# Fitting an antibody to an acidic loop and a hydrophobic patch

How does an antibody grip a surface where carboxylates crowd beside aromatic and aliphatic side chains? Burying the nonpolar groups is favorable, but each charge removed from water needs a new partner. This is the problem posed by a site on a bacterial large polyvalent protein associated domain-containing protein, shown here as what may be a single domain.

Target: MLKLEIKMDEKKIAADQKYQVESIYQAVEQAFSRYGLNKAQQPDGTLCFTGNGNPKDYGAFGCIITSLREKVWFMEYVTKWVWYNSDDGENEEDFAVEDVLYHYTKRLSVA

Starting antibody Fv: VH: QITLKESGPTLVKPTQTLTLTCTVSGFSLNNANIHWIRQPPGKALEWLGVIFFDGGTAYNAAFMSRLTITKDNSKNQVVLTMNNMDPVDTATYYCARSRFVTKAFVYWGQGTLVTVSS VL: DIQMTQSPSSLSASVGDRVTITCKASQDVDYDLAWYQQKPGKAPKLLIYDTSSRHTGVPDRFSGSGYGTDFTFTISSLQPEDIATYFCQQNRSLPWTFGQGTKLEIK

Predicted starting complex, target first:
């Protein structure tokens, strides 16, 4: 199972008034829409994108991460950005959980 | 669960072609990038190249004229071919899997020593 | 190619000592720096990735720090099982390159 979690800082977006919260989430979702990945949203507002078992899914997630990394609006407001791959690791701590936000910024994703 | 294992000849004569096979288990090669890395006795590790999830490759320029990496996803195999072997190519050869985001090498094969001598 | 230079090449210390190893990159590698432990006859084992993140199961006596071109690896209280060779590695730019290693021995 391939999964990418994303959460945006809705309070900061609202306070800064550069963008609308709805527009930010629409832009995030649009980055995934052309790849046919499944979307779900957790009760805390975290967006979850999961693969469909398509051989192209791994590369799609790679392209999406690279694209979002280059977006100033995304990097300014993202608070959670976590990658999961069930094919990696032997337990939950080894289980391909890579904090993408921490990798690029040294800020830990918030739970 | 996740394993990589190198197999092939342990002794090769100068000018011969080396072929090593990395057999993987516990994951799909469609969801992995597999690297070949070698270590001459008592020396630093040298990165040789990578085959990506989609079959694309990248090689260290120092070796690219004589190095080929291929894979067969259905057989769970990655193959290193290195032409025109020389005694300086004597090393332990490893295959390793990098992580997707951080790119660190978490999973390594046990390594296979290849000696190049007459 | 980015050259990785470690100091010292070898080191002898007592159990309980603080051990520090440095790694210098010839070009900026940002935070894309890992540390490995290698025991004789074994493949390298990942200890630290992204400069300072411990890999799962790695004891908290192992730590890393740095940025750009200057990196430090520390064992806060040396244990007998820490006898090994330690390598830094950059994964910023291909070809990925490794330090020459630091051989750690117990007095």
């Amino acid at each position: 199972m391939l999964k990418l979690e994303i959460k945006m800082d809705e309070k900061k977006i609202a306070a800064d008034q550069k963008y609308q919260v709805e527009s930010i989430y629409q832009a995030v979702e649009q980055a995934f829409s052309r790849y046919g990945l499944n979307k779900a949203q957790q009760p805390d507002g975290t967006l979850c994108f999961t693969g469909n078992g398509n051989p192209k899914d791994y590369g799609a997630f790679g392209c999406i991460i690279t694209s979002l990394r280059e977006k100033v609006w995304f990097m300014e407001y993202v608070t959670k950005w976590v990658w999961y791959n069930s094919d990696d690791g032997e337990n939950e701590e080894d289980f391909a959980v890579e904090d993408v936000l921490y990798h690029y910024t040294k800020r830990l994703s918030v739970a | 669960q996740i394993t990589l294992k190198e197999s092939g000849p342990t002794l090769v004569k100068p000018t011969q072609t080396l072929t090593l096979t990395c057999t993987v288990s516990g994951f799909s090669l469609n969801n992995a990038n597999i690297h070949w890395i070698r270590q001459p006795p008592g020396k630093a590790l040298e990165w040789l190249g990578v085959i990506f999830f989609d079959g694309g490759t990248a090689y260290n320029a120092a070796f690219m004229s004589r190095l080929t990496i291929t894979k067969d996803n259905s057989k769970n195999q990655v193959v290193l071919t290195m032409n025109n072997m020389d005694p300086v190519d004597t090393a332990t050869y490893y295959c390793a899997r990098s992580r997707f985001v951080t790119k660190a090498f978490v999973y390594w094969g046990q390594g296979t020593l290849v000696t190049v001598s007459s | 190619d980015i050259q990785m230079t470690q100091s010292p090449s070898s080191l002898s210390a007592s159990v309980g000592d603080r051990v520090t190893i440095t790694c210098k990159a010839s070009q900026d590698v940002d935070y894309d720096l890992a540390w490995y432990q290698q025991k004789p006859g074994k493949a390298p084992k990942l200890l630290i990735y992204d400069t300072s993140s411990r890999h799962t199961g790695v004891p908290d006596r192992f730590s890393g720090s740095g940025y750009g071109t200057d990196f430090t690896f520390t064992i806060s209280s040396l244990q007998p099982e820490d006898i090994a060779t330690y390598f830094c590695q950059q994964n910023r730019s291909l070809p990925w390159t490794f330090g020459q290693g630091t051989k750690l021995e117990i007095k």

None of these binders has been made or tested; all structures and binding effects are predictions. Numbering runs sequentially along each chain, without an antibody scheme. Binder residues are labelled heavy or light, and unlabelled residues belong to the target. Each design modifies the template, meaning the best design so far.

At the start, heavy F100 and heavy V101 in CDR-H3 cover the hydrophobic patch around W83. CDR-H1 meets the acidic stretch beginning at D87, while CDR-L2 faces Y102, H103 and K106.

## Heavy V101L + light Y31T + light D50T

With heavy V101L + light Y31T + light D50T introduced, predicted affinity falls sharply. In the template, heavy V101 nestles against W83, V100 and H103, while light Y31 rests on K106 and light D50 pairs with its charge. A reshaped hydrophobic contact or a lost salt bridge could be responsible, but the new complex is too uncertain to tell.

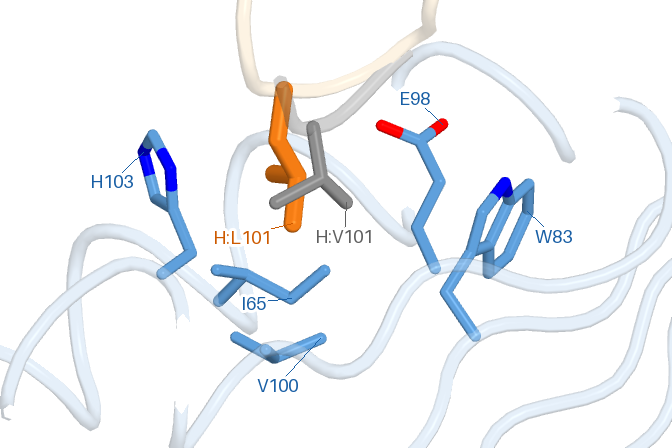
Heavy V101L beside W83, V100 and H103, with the old side chain gray, the new one orange and target residues blue. The close-ups each come from a single predicted structure, whose polar contacts are dashed; a bond that most other predictions lack is treated as absent in the text.

## Heavy N31D + heavy R99N + heavy V101I

When heavy N31D + heavy R99N + heavy V101I is introduced, the modelled complex is much weaker. Originally, heavy N31 hydrogen-bonds to D87 and heavy R99 lies against E98. No reliable geometry emerges, but both of their replacements make the binder more negative, plausibly a poor match for these carboxylates. The isoleucine's effect cannot be separated.

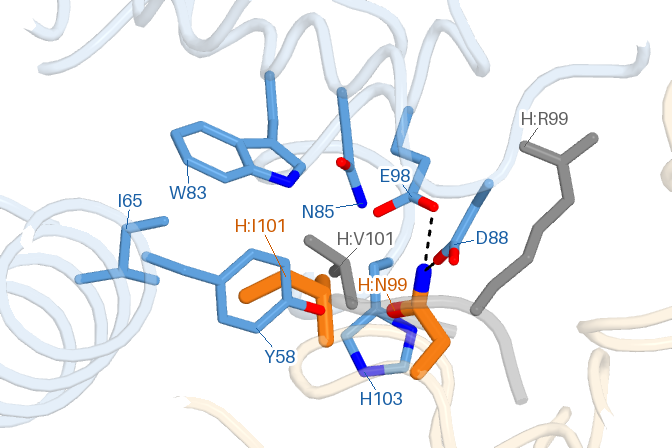
Heavy V101I + heavy R99N near W83, D88 and E98.

## Heavy N30D + heavy T102R + light N91H

Computed affinity following heavy N30D + heavy T102R + light N91H turns out far lower. Heavy N30 and light N91 scarcely engage the target, whereas heavy T102 hydrogen-bonds to E98 through backbone and side chain. Arginine may be too long to replace that hydroxyl despite its complementary charge, though there is no dependable structure to check.

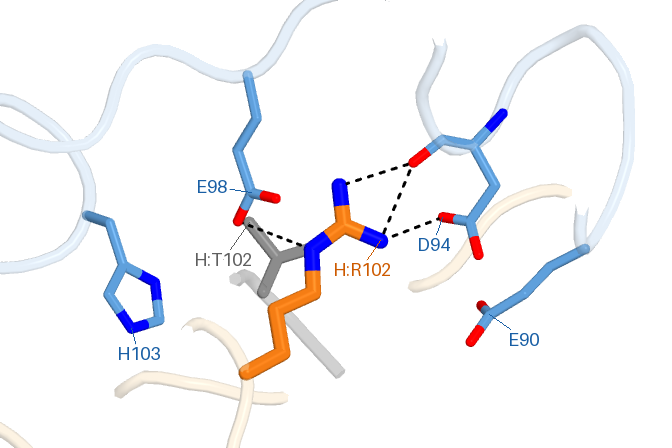
Heavy T102R with D94, E98 and H103.

## Heavy F27N + heavy N31P

With heavy F27N + heavy N31P in CDR-H1, predicted affinity falls. Heavy N27 only grazes D87, where the ring used to pack. Proline, which has no hydrogen-bond donor, gives up the contacts of heavy N31 with Y58 and D87. Heavy R97 also loses its bond to the D87 backbone, suggesting a wider disturbance.

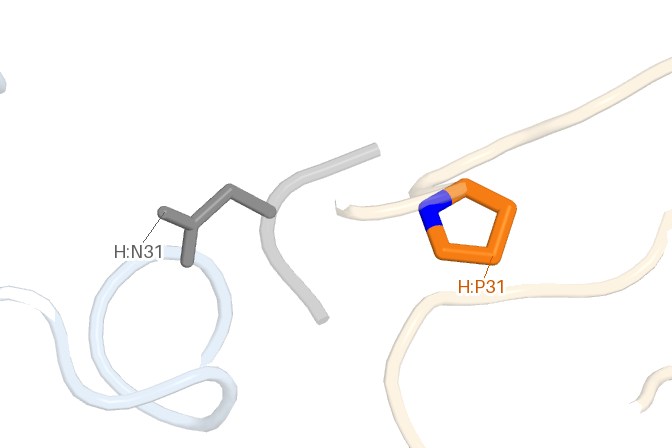
Heavy N31P, with the old binder superimposed on the new pose.

## Heavy N33P + heavy V101I + heavy T102R

When heavy N33P + heavy V101I + heavy T102R is introduced, the complex is predicted to be far weaker. Proline constrains CDR-H1 near Y58, and the other changes enlarge residues that hold E98. Crowding is a reasonable guess, although the binder cannot be placed with confidence.

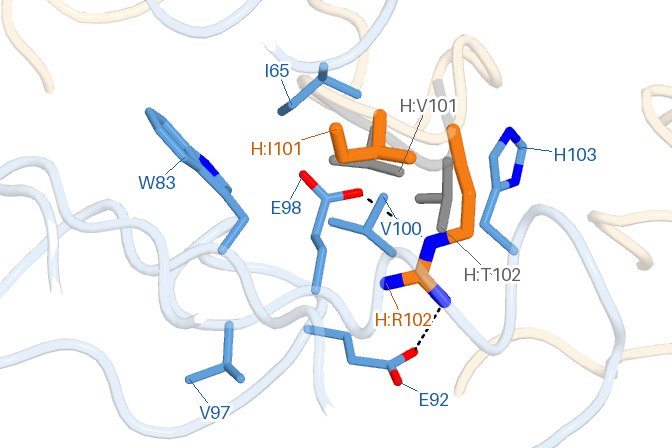
Heavy V101I + heavy T102R around W83, E98 and H103.

## Light S52D

Predicted affinity following light S52D turns out higher, and this design becomes the template. The CDR-L2 aspartate keeps serine's hydrogen bond to Y102, packs against that residue and forms a salt bridge with K106. Light D50 loses its own bridge to K106, so the gain may reflect better charge placement and added packing.

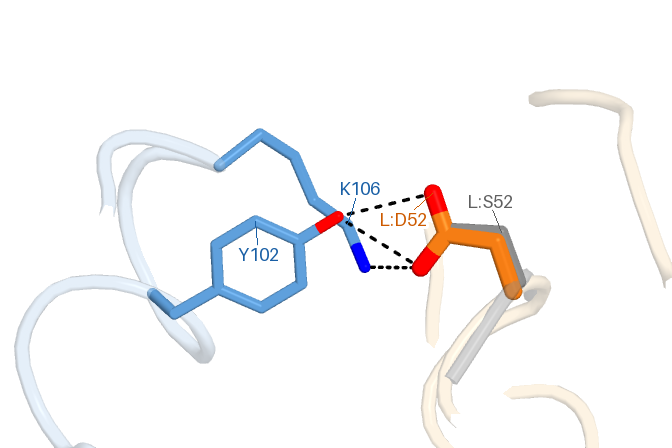
Light S52D beside Y102 and K106.

## Heavy R99W

With heavy R99W introduced, computed affinity holds about steady, and the template stays. This CDR-H3 position trades a salt bridge with E98 for ring packing across A96 and E98. The two seem to be worth about the same.

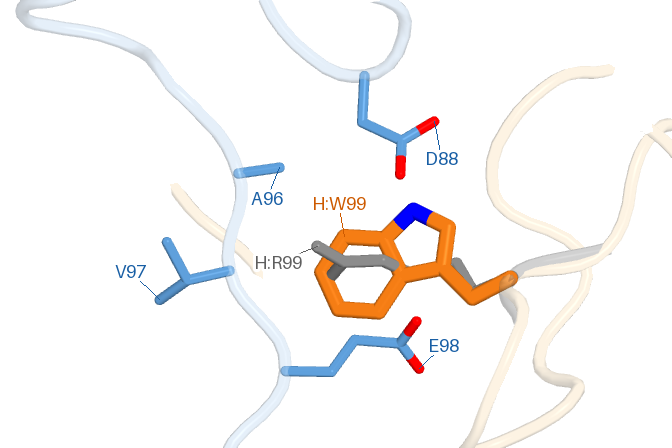
Heavy R99W near D88, A96 and E98.

## Heavy Y107H

When heavy Y107H is introduced, modelled binding is essentially no different, and the change is set aside. In the template, this tyrosine at the end of CDR-H3 leans on D88 and hydrogen-bonds to its backbone. Histidine keeps only the packing, which apparently suffices here.

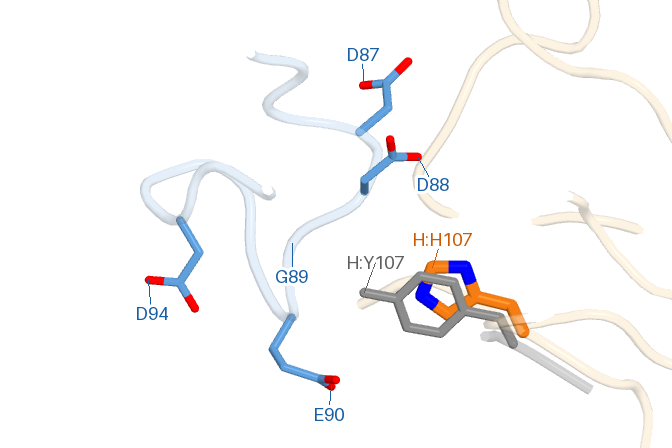
Heavy Y107H next to D88, G89 and E90.

## Heavy F27R + heavy F53H + heavy R99W

Predicted affinity following heavy F27R + heavy F53H + heavy R99W comes out higher, and all three changes enter the template. Where heavy F27 only brushed D87, arginine hydrogen-bonds to the backbone of S86, G89 and N91. Its guanidinium group is well suited to carbonyl oxygens in an acidic loop.

Heavy H53 in CDR-H2 keeps Y58 but leaves G59, heavy W99 covers D88, A96 and E98, and heavy N33 gains a bond to Y58. The arginine is an appealing explanation, since the tryptophan alone was neutral, but its contribution is not isolated.

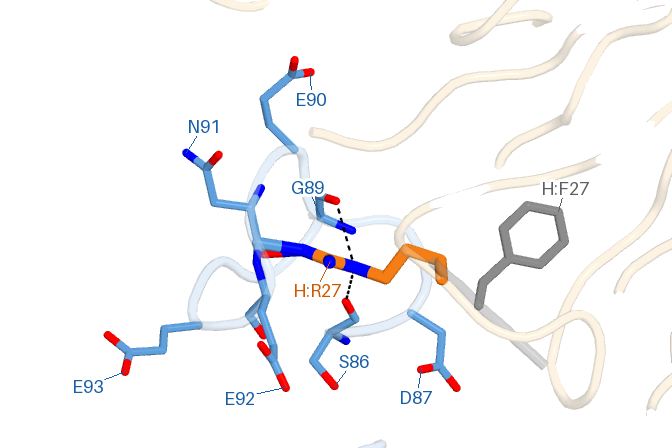
Heavy F27R with S86, D87, G89 and N91.

## Heavy F105L + light Y31S

With heavy F105L + light Y31S introduced, predicted affinity rises, and both changes are carried forward. Neither residue at heavy 105 makes lasting contact with the target, and the CDR-L1 serine gives up most of tyrosine's packing on K106. The contacts do not explain this gain.

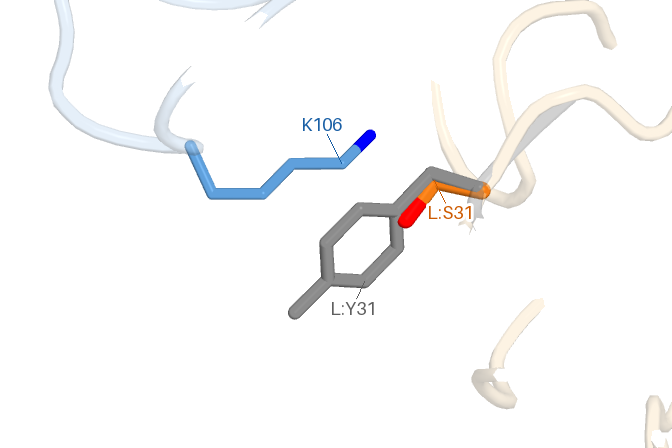
Light Y31S beside K106.

## Heavy N31D + heavy T102V

When heavy N31D + heavy T102V is introduced, the modelled complex is much weaker. Heavy D31 loses the hydrogen bond to D87. Heavy V102 retains its backbone bond to E98 but lacks threonine's hydroxyl. Both replacements roughly preserve shape, which points to the missing donors as a likely cause.

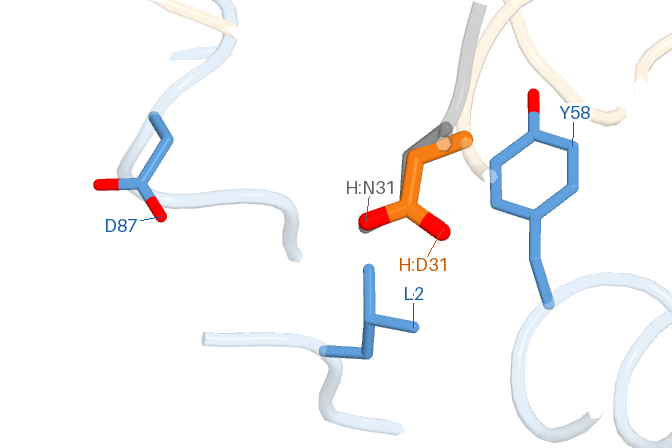
Heavy N31D among L2, Y58 and D87.

## Heavy Y107W

Computed affinity following heavy Y107W turns out roughly unchanged, so the template keeps tyrosine. By now that tyrosine packs against D88 and E90 and bonds to their backbones. Tryptophan only rests on E90, suggesting that a broad ring can compensate for those bonds.

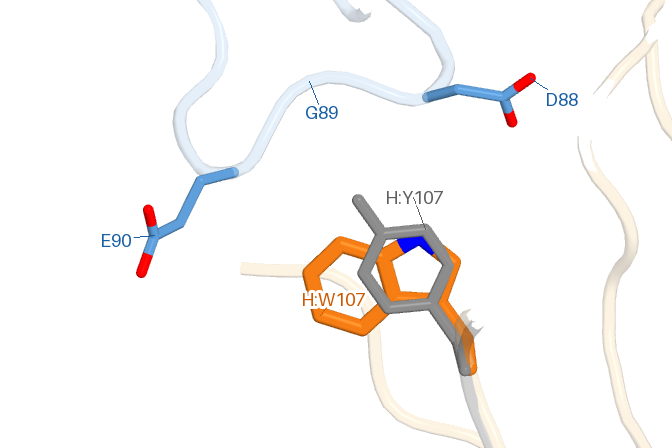
Heavy Y107W alongside D88, G89 and E90.

## Heavy Y107H + light D52F

With heavy Y107H + light D52F introduced, predicted affinity drops steeply. No trustworthy arrangement results, but phenylalanine cannot reproduce the polar bonds of light D52 to Y102 and K106. That makes it the likelier culprit, although histidine was tolerated only in an earlier template, before heavy Y107 engaged E90.

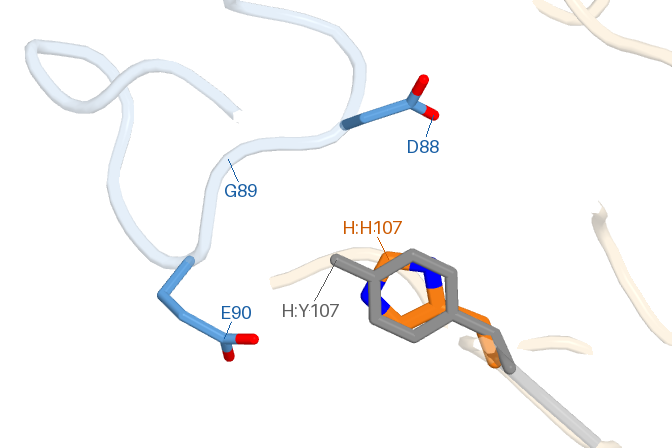
Heavy Y107H with D88, G89 and E90.

## Heavy R27L + heavy N31V

When heavy R27L + heavy N31V is introduced, the complex is expected to be far weaker. Leucine loses arginine's hold on the acidic loop, and valine touches Y58 without bonding to D87. This part of CDR-H1 appears to need donors, which hydrocarbon side chains cannot supply.

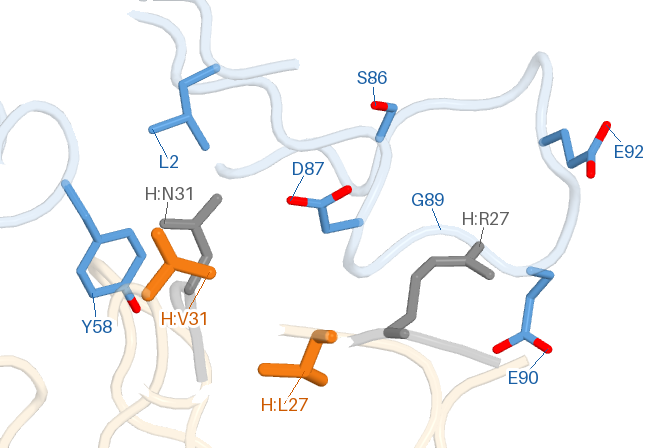
Heavy R27L + heavy N31V near Y58, S86, D87 and G89.

## Heavy Y107K

Predicted affinity following heavy Y107K turns out much lower. Lysine merely skims E90, abandoning tyrosine's packing and backbone bonds, and heavy R27 lets go of S86 and G89. Since histidine and tryptophan were each tolerated alone, a ring seems to matter more here than a complementary charge.

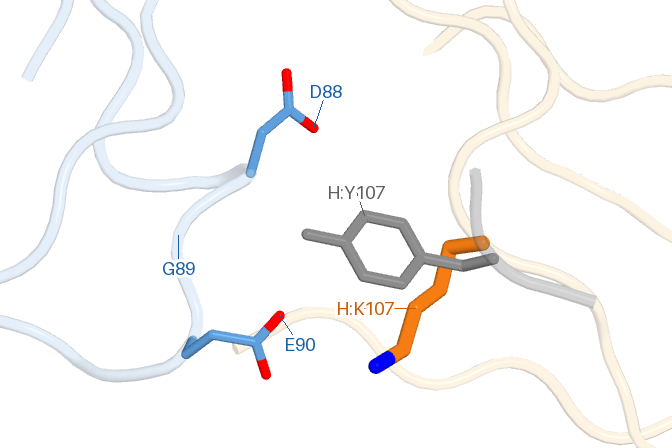
Heavy Y107K beside D88, G89 and E90.

## Heavy R97N + heavy Y107H + light D50Y

With heavy R97N + heavy Y107H + light D50Y introduced, computed affinity falls a long way. The salt bridge from heavy R97 to D88 disappears, and neither new heavy residue holds the target. Light Y50 still lies against H103 but loses aspartate's hydrogen bond to it. Losses on both chains probably contribute.

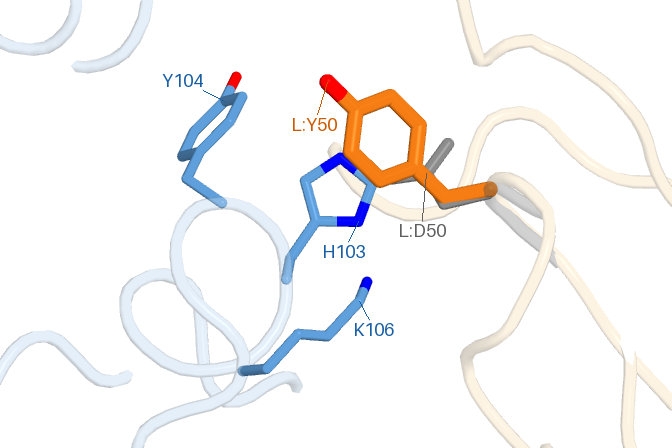
Light D50Y near H103, Y104 and K106, with the old binder superimposed on the new pose.

## Heavy N31D + light D52S

When heavy N31D + light D52S is introduced, the modelled complex is much weaker. Heavy D31 puts a negative charge close to D87, where asparagine offered a hydrogen bond. Light S52 keeps the bond to Y102 but not the salt bridge to K106. Added repulsion and lost attraction likely compound each other.

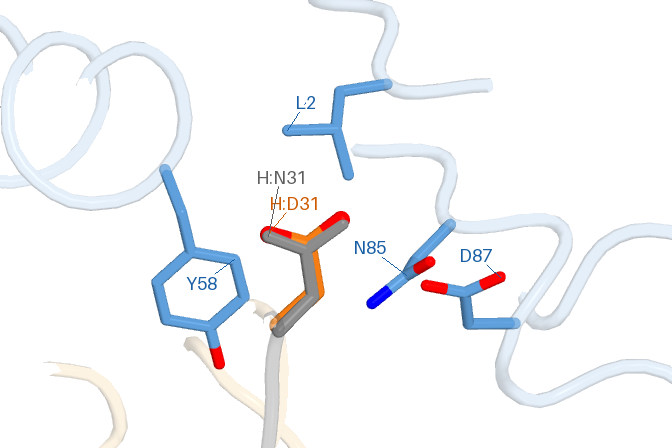
Heavy N31D with L2, Y58, N85 and D87.

## Heavy R27N + heavy W99H + heavy Y107L

Predicted affinity following heavy R27N + heavy W99H + heavy Y107L ends up far lower. Asparagine can donate hydrogen bonds but seems too short to reach arginine's backbone partners. Heavy H99 keeps only E98, and heavy L107 makes no stable contact, so all three positions withdraw from the acidic stretch.

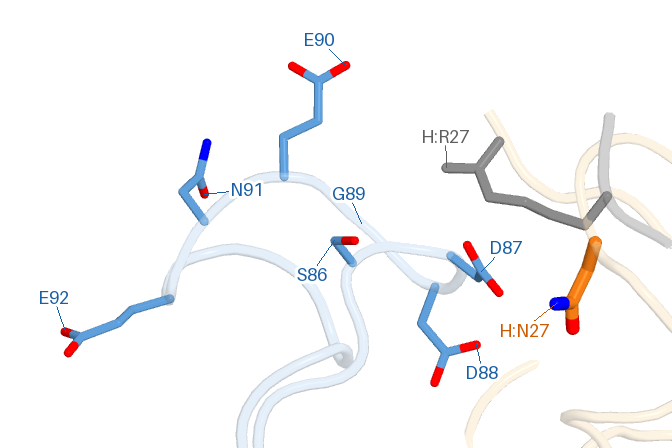
Heavy R27N facing the segment from S86 to E92.

## What the target asks of a binder

The best design combines heavy F27R + heavy F53H + heavy R99W + heavy F105L + light Y31S + light S52D. It is predicted to bind far better than the start, through a confidently modelled interface.

Final design: VH: QITLKESGPTLVKPTQTLTLTCTVSGRSLNNANIHWIRQPPGKALEWLGVIFHDGGTAYNAAFMSRLTITKDNSKNQVVLTMNNMDPVDTATYYCARSWFVTKALVYWGQGTLVTVSS VL: DIQMTQSPSSLSASVGDRVTITCKASQDVDSDLAWYQQKPGKAPKLLIYDTDSRHTGVPDRFSGSGYGTDFTFTISSLQPEDIATYFCQQNRSLPWTFGQGTKLEIK

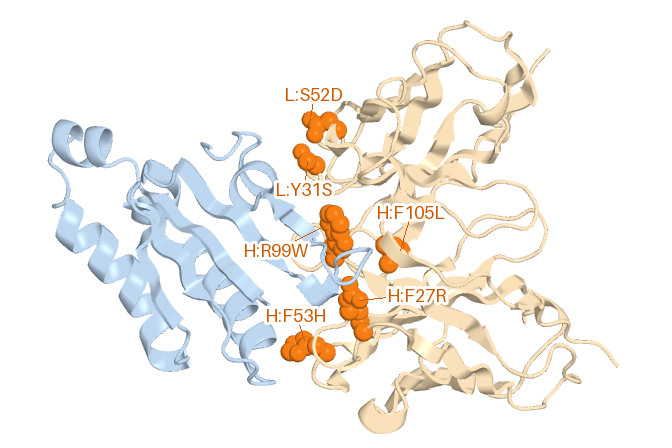
The final complex, with the target pale blue, the binder pale orange and side chains that differ from the start as orange spheres.

The predictions favor a hydrophobic center surrounded by precisely placed polar groups. Heavy F100 and heavy V101 cover the patch around W83, while their backbones and the hydroxyl of heavy T102 hold E98. Along the acidic stretch, the favored side chains are arginines at heavy 27 and heavy 97, a neutral donor at heavy 31 and an aromatic ring at heavy 107. Heavy 99 accepts arginine or tryptophan. Aspartates suit light 50 and light 52, facing Y102, H103 and K106.

The predictions argue against lysine at heavy 107. They also discourage an acid at heavy 31, removing donors from CDR-H1, enlarging heavy 101 or heavy 102, and stripping the CDR-L2 carboxylates, though these warnings rest mostly on combined changes. Even on this acidic surface, positive charge appears useful only where the side chain can reach a partner.